Student: How does a binder grip a site where an exposed strand edge and aromatic rings lie among positively charged arginines? The target is a homing endonuclease LAGLIDADG domain-containing protein from a Gemmatimonadota bacterium.

Its sequence is: MPRRAPDRLAAAEATLRTCFAMSGYIRRRSATRLTTDGSTRYHKGDEVRLVVRTRAELARIRQLLALFGLRPGQPFRQVNRLVQPVYGREAVGWFKEAA

The starting 94-residue minibinder is: DEVEVEIVLVKAIPPDPGNLLGEEEYEVFARRKDGTVRRFRARMVARRDGPYADIKVSIDGEDVLENRVPDTPEEIERQKRIFLDAIPYIVAEQ

Here is the predicted structure of the unmutated complex.
């Protein structure tokens, strides 16, 4: 039987915050970033980066982000890892929030 | 269009009694598929912030990465490794 909704939400929050603490980071906005094929022109603010190792972990993280209304970007590969951007100043504040 | 990246430590400053928990500088060499090589200077600095370590990376003087972790050697080292793994992708965005 699944736990009650508040317990499930608390577990989801703990999972996301642990993921960020263990392997995440903030990618800082670049005011002077050079355009490389125009792809960086959508970088208007700081963004959260979550780092996981498997597709299963990635899928789970994306489901958990939806529970909190956080906006995932297009995932990408980084060496042996998968990186999940999370857009918006609200996301940056949410993950930087102390416990 | 992958970028081959080599990161070489060129300077390390140990913690001091003040706020500095450590500082490293790296030369970063990024080779494109067409054979051109670009060079960057990365600086990683960890500073004490209450019970936390505030860790930042700049590339050629521009802040690019930050995180805040518990102020323990293990947590700081883990975050530094994450940042080193991220640098190749940051320079490839340049």
């Amino acid at each position: 039987m699944p736990r009650r909704a508040p317990d499930r939400l608390a577990a989801a929050e703990a999972t996301l915050r642990t993921c960020f603490a263990m392997s995440g980071y903030i990618r800082r906005r670049s005011a002077t970033r050079l355009t490389t094929d125009g792809s960086t022109r959508y970088h208007k603010g700081d963004e959260v980066r979550l780092v996981v190792r498997t597709r299963a972990e990635l899928a789970r993280i994306r489901q958990l982000l939806a529970l909190f209304g956080l906006r995932p970007g297009q995932p990408f590969r980084q060496v042996n890892r998968l990186v999940q951007p999370v857009y918006g100043r609200e996301a940056v504040g949410w993950f930087k929030e102390a416990a | 269009d992958e970028v081959e990246v080599e990161i070489v430590l060129v300077k390390a400053i140990p913690p001091d009694p003040g706020n500095l928990l450590g500082e490293e500088e790296y030369e970063v060499f990024a080779r494109r598929k067409d054979g051109t090589v670009r060079r960057f200077r990365a600086r990683m600095v960890a500073r004490r912030d209450g019970p936390y370590a505030d860790i930042k990376v700049s590339i050629d003087g521009e802040d690019v990465l930050e995180n805040r972790v518990p102020d323990t050697p293990e947590e700081i080292e883990r975050q530094k490794r994450i940042f080193l793994d991220a640098i190749p992708y940051i320079v490839a965005e340049q």

Tutor: The binder's fifth strand pairs with the backbone of target I26 and R28, while its helix lies across target Y25. Every binding effect here is a computed estimate that experiments would have to confirm. Each mutant is built on, and compared with, the template, meaning the best design so far.

Student: Would E66Q/F83L/E93L help or hurt the interaction?

Tutor: Hurt, badly, in the prediction, which finds no reliable bound arrangement. In the template, E66 forms salt bridges with target R28 and K96, E93 with target R27 and R49, and F83 rests on target Y25. Removing both charges is a plausible cause, but no substitution is isolated.

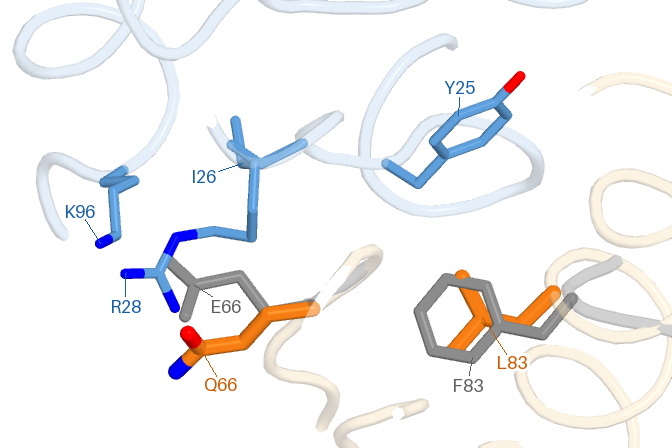
E66Q/F83L overlaid on the template's pose near target Y25, I26, R28 and K96, with old side chains gray, new ones orange and target residues blue. Here and below, any dashes link polar atoms that lie close in one sampled model; the description keeps to bonds found in a majority of the models.

Student: Is D85P a stronger binder than the template, or a weaker one?

Tutor: Predicted to be much stronger, so it becomes the template. Helix position 85 trades a salt bridge with target R81 for packing against it, and the backbone of binder I82 gains a hydrogen bond to that arginine. Binder E93 loses its bridge to target R49. Proline's compact ring may help seat the neighboring arginine against the helix.

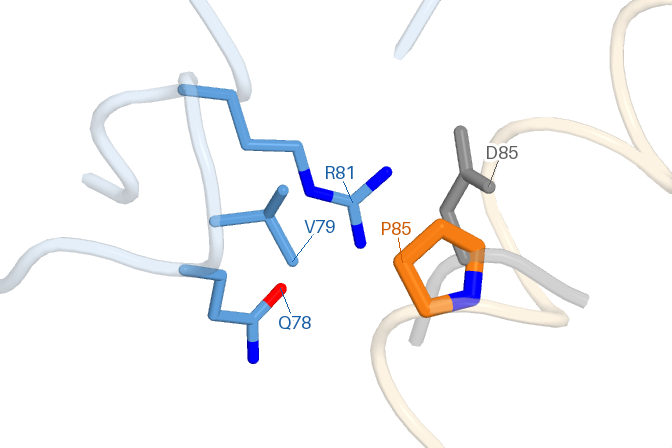
D85P beside target Q78, V79 and R81.

Student: Good or bad for binding: E66D/P85N?

Tutor: Bad, as modelled. The shorter D66 keeps both salt bridges but loses its backbone pairing and packing with target I26, while N85 gives up the contact with target R81. The binder also shifts, and either substitution could be responsible.

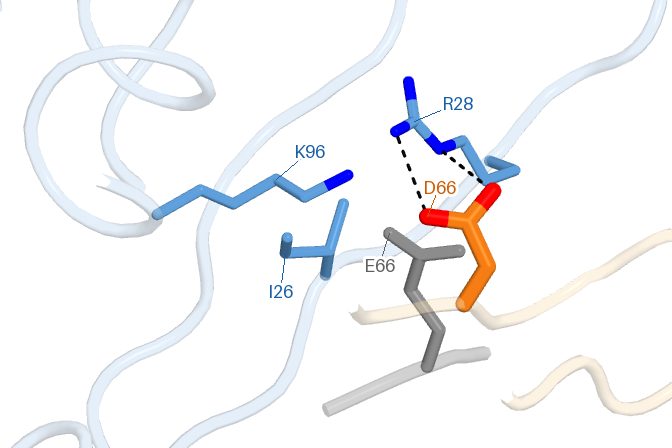
E66D with target I26, R28 and K96.

Student: Does E62N/Y89R help or hurt?

Tutor: It is expected to hurt. Strand position 62 loses a hydrogen bond to target A31 and only grazes target S30. On the helix, Y89 lies against target Q78 and bonds to the backbone of target V79, whereas R89 rests on target F76. Added positive charge may be unwelcome there, though the effects aren't separated.

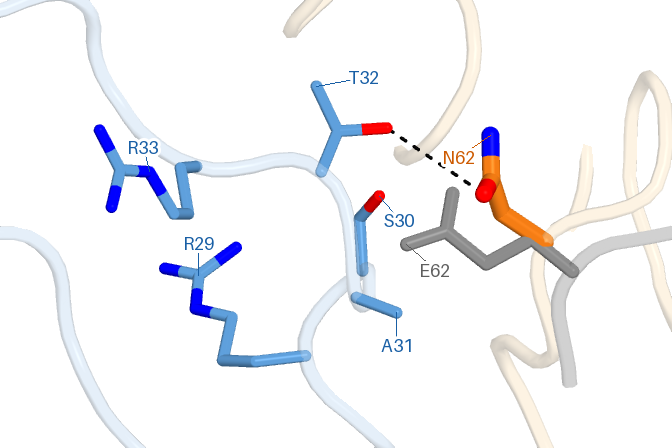
E62N by the target segment from R29 to R33.

Student: Which better describes L65F/V69I, stronger or weaker?

Tutor: Far weaker, by prediction. Both sit on the pairing strand. L65 contacts target Y25 and R27, but F65 keeps only the tyrosine, and I69 merely brushes target A21. Binder N67 also loses target Y25, and binder Q79 its bond to target G24, so the larger ring may disturb its neighbors' fit.

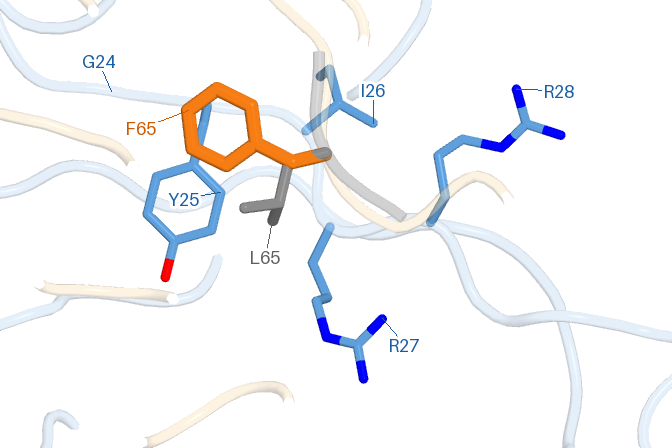
L65F against the target stretch from G24 to R28.

Student: Is I90D good or bad for binding?

Tutor: The computed effect is bad. Helix residue I90 packs against target R27, and aspartate forms a salt bridge with it instead. Contacts with target F20, R28 and V79 drop away elsewhere. Arginine has a greasy stem as well as a charged tip, and covering it may be worth more here than pairing charges.

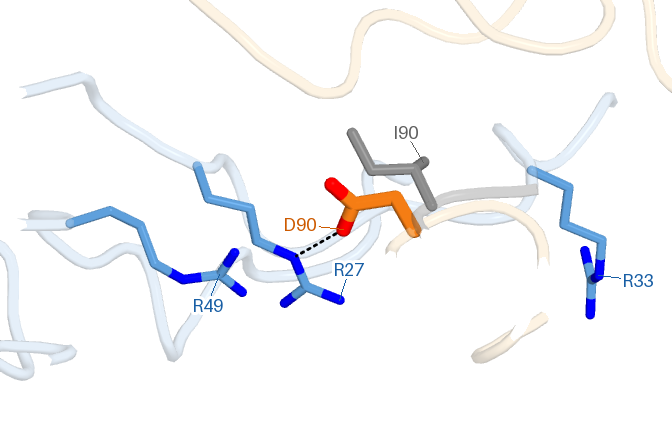
I90D with target R27, R33 and R49.

Student: Would N67A/A86M/I90W help or hurt?

Tutor: Hurt severely, with no dependable complex predicted. Alanine cannot make the side-chain hydrogen bonds from N67 to the backbone of target F20 and G24. The other substitutions add bulk near target Y25 and R27. Lost bonds, crowding or both could explain it.

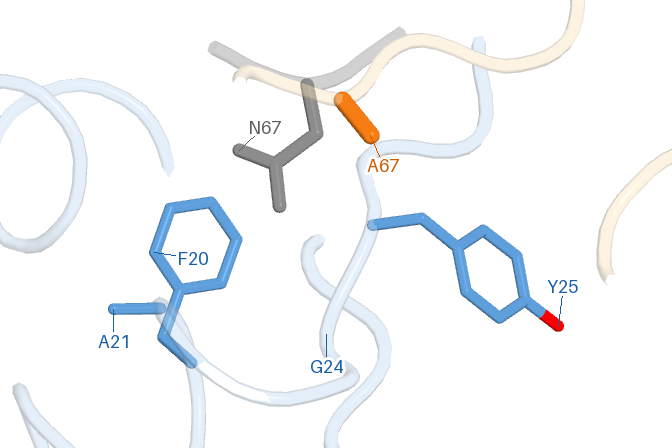
N67A near target F20, A21, G24 and Y25.

Student: Is E66R/A86P/E93D a stronger or a weaker binder?

Tutor: A much weaker one is predicted, and its placement is uncertain. Arginine puts a positive charge where E66 pairs with target R28 and K96. Proline at 86 might distort the helix near target Y25, and D93 has less reach toward target R27. Their shares of the loss are unknown.

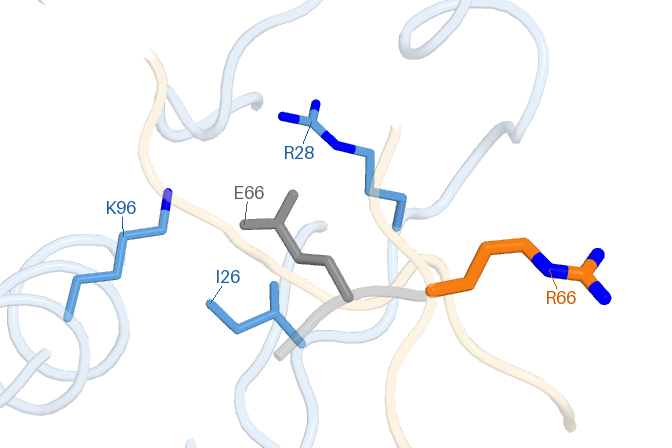
E66R with target I26, R28 and K96.

Student: Good or bad: E62D/R78L?

Tutor: Very bad in the model, which gives no convincing docking. In the template, E62 bonds to the backbone of target A31, and helix residue R78 lies on target M22. Both replacements are shorter, but those contacts hardly explain so large a loss.

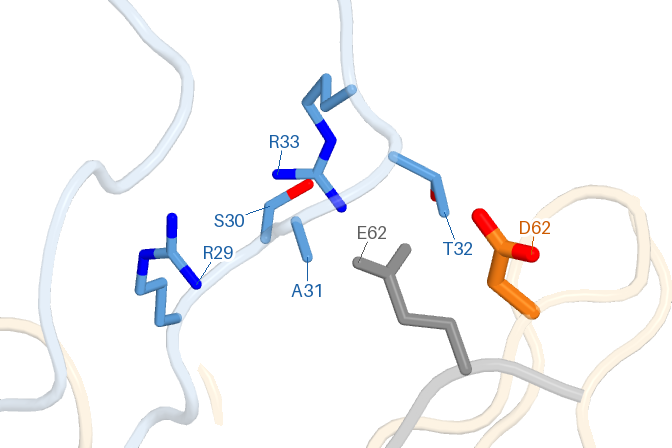
E62D overlaid on the template's pose beside target R29 to R33.

Student: Does E62R/Y89E help or hurt the interaction?

Tutor: It is predicted to help, and both substitutions join the template. R62 loses the bond to target A31 and has no steady partner. E89 exchanges tyrosine's contacts with target Q78 and V79 for a salt bridge to target R49 and packing on target F76. That charge pairing is a likely contributor, although it isn't tested alone.

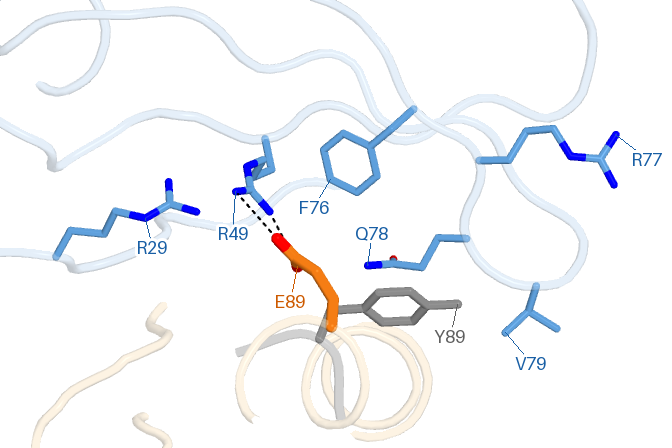
Y89E among target R29, R49, F76, Q78 and V79.

Student: Stronger or weaker with N19T/D63E/F83M?

Tutor: Stronger, as computed, so all three carry forward. Loop position 19 still has no steady contact, strand position 63 still skims target R28, and M83 replaces phenylalanine against target Y25. Elsewhere, binder V5 meets target V79, binder N67 bonds to target F20, and the backbone of binder R81 bonds to the target's own R81. Flexible methionine might let the interface settle, but the credit can't be assigned.

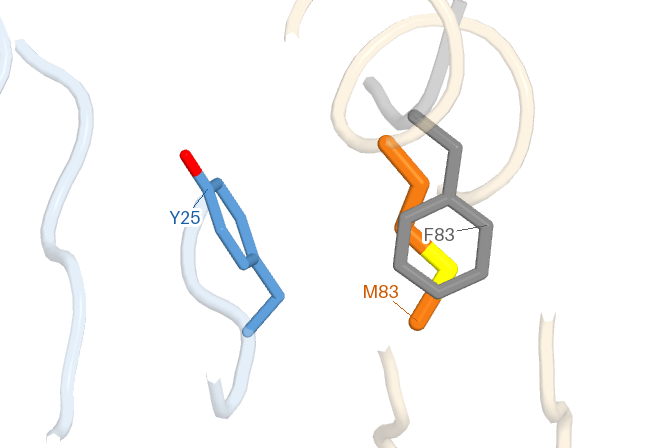
F83M against target Y25.

Student: Is A86Y good or bad for binding?

Tutor: Very bad, by prediction, leaving no trustworthy bound structure. The small methyl group of A86 sits directly against target Y25. A tyrosine ring probably has no room between the helix and the target.

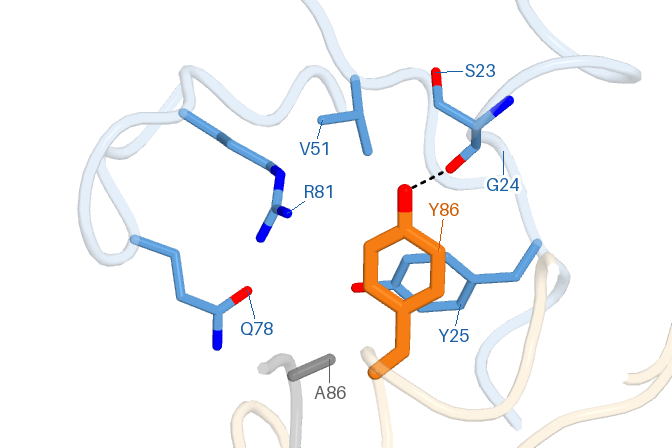
A86Y near target S23, Y25, V51, Q78 and R81.

Student: Would E4T help or hurt?

Tutor: Neither, really, in the model, and the template stays. On the first strand, glutamate and threonine alike only brush target V79.

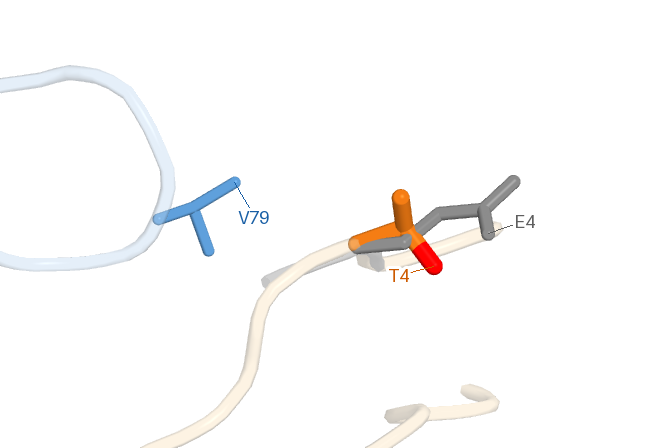
E4T beside target V79.

Student: Is K33E/V69I stronger or weaker than the template?

Tutor: Neither; its predicted binding is about equal, and it isn't kept. Loop position 33 has no steady contact either way, and position 69 still grazes target A21, though binder A86 loses its packing on target Y25. This tolerance points toward L65F as the trouble in L65F/V69I, although the templates differ.

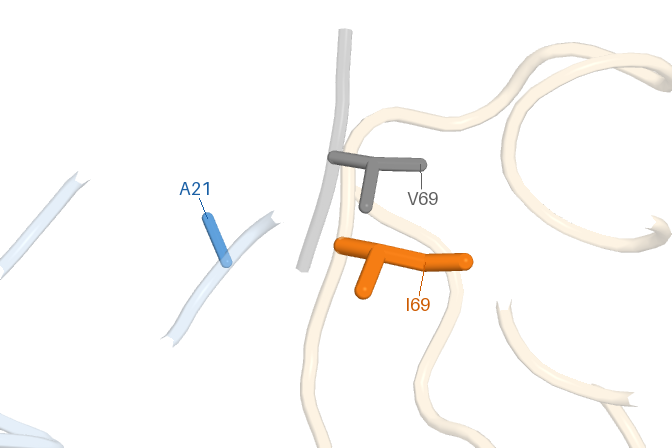
V69I beside target A21.

Student: Good or bad for binding: A12V?

Tutor: Neither good nor bad, as computed, so the template stands. Neither side chain engages the target from this spot on the first strand, and the contacts gained and lost elsewhere seem to balance.

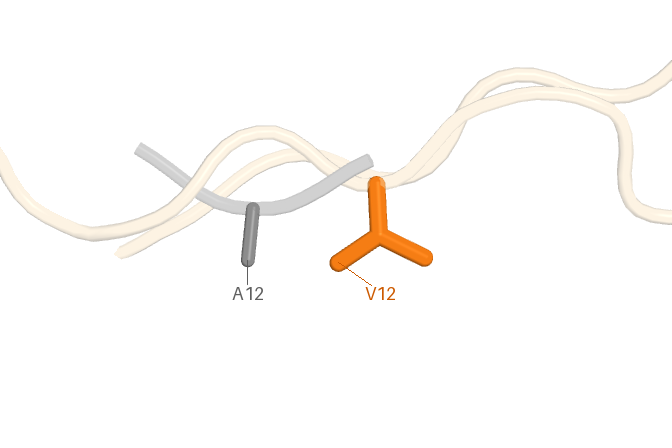
A12V, with no target residue close enough to draw.

Student: Does E66D alone help or hurt?

Tutor: It is predicted to hurt. D66 keeps the backbone bond to target I26 and the bridge to target R28, but loses packing on target I26 and the bridge to target K96. The charge is unchanged, so glutamate's extra methylene apparently supplies useful reach.

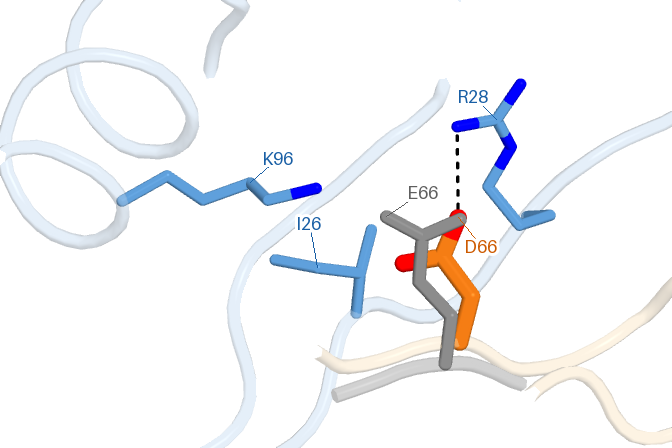
E66D with target I26, R28 and K96.

Student: Which describes N67W/I82Y/I90Q, stronger or weaker?

Tutor: Far weaker in the prediction, with no well-defined complex. Tryptophan removes the amide that bonds to target F20 and G24, tyrosine adds bulk where I82 fits against target S23 and Y25, and glutamine puts a polar group by target R27. Any of these could contribute.

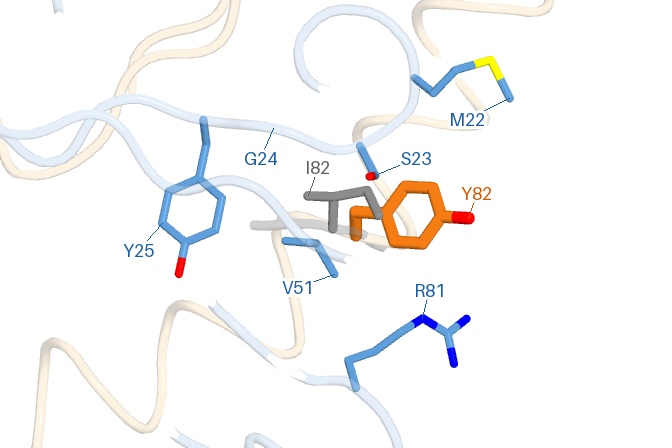
I82Y near target M22, S23, Y25, V51 and R81.

Student: Which design comes out best overall?

Tutor: The one carrying N19T/E62R/D63E/F83M/D85P/Y89E. It is predicted to bind far better than the start, with a confidently modelled interface.

Its sequence is: DEVEVEIVLVKAIPPDPGTLLGEEEYEVFARRKDGTVRRFRARMVARRDGPYADIKVSIDGREVLENRVPDTPEEIERQKRIMLPAIPEIVAEQ

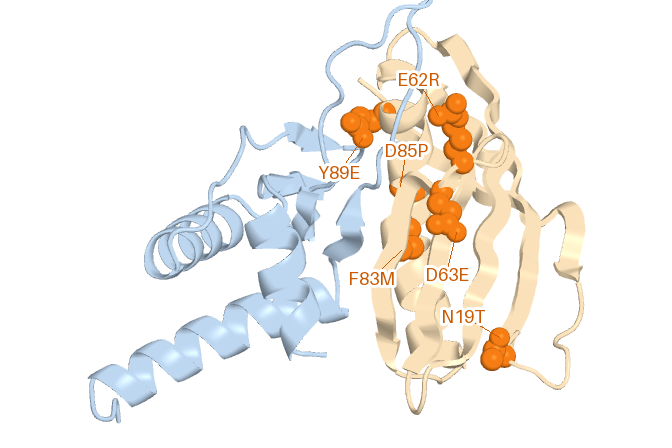
The final complex, with the target pale blue, the binder pale orange and side chains that differ from the start as orange spheres.

Student: So what does this target want from a binder?

Tutor: The predictions favor a strand in which V64 and E66 pair with the backbone of target R28 and I26. Position 66 does best as glutamate, long enough to bridge target R28 and K96. Beside it, L65 covers target Y25 and R27, and the amide of N67 bonds to the target backbone.

On the helix, they favor nonpolar I82, M83 and a small A86 around target Y25, proline at 85 against target R81, and hydrophobic I90 on target R27. Binder glutamates 89 and 93 meet target R49, R27 and R29. The evidence is clearest at binder positions 66, 85, 86 and 90, which are each changed alone.

They disfavor shortening E66, putting a bulky ring at 86 or trading the packing of I90 for an acid. Less certainly, they also argue against large aromatics at binder positions 65, 67 and 82, and positive charge at 66 or 89.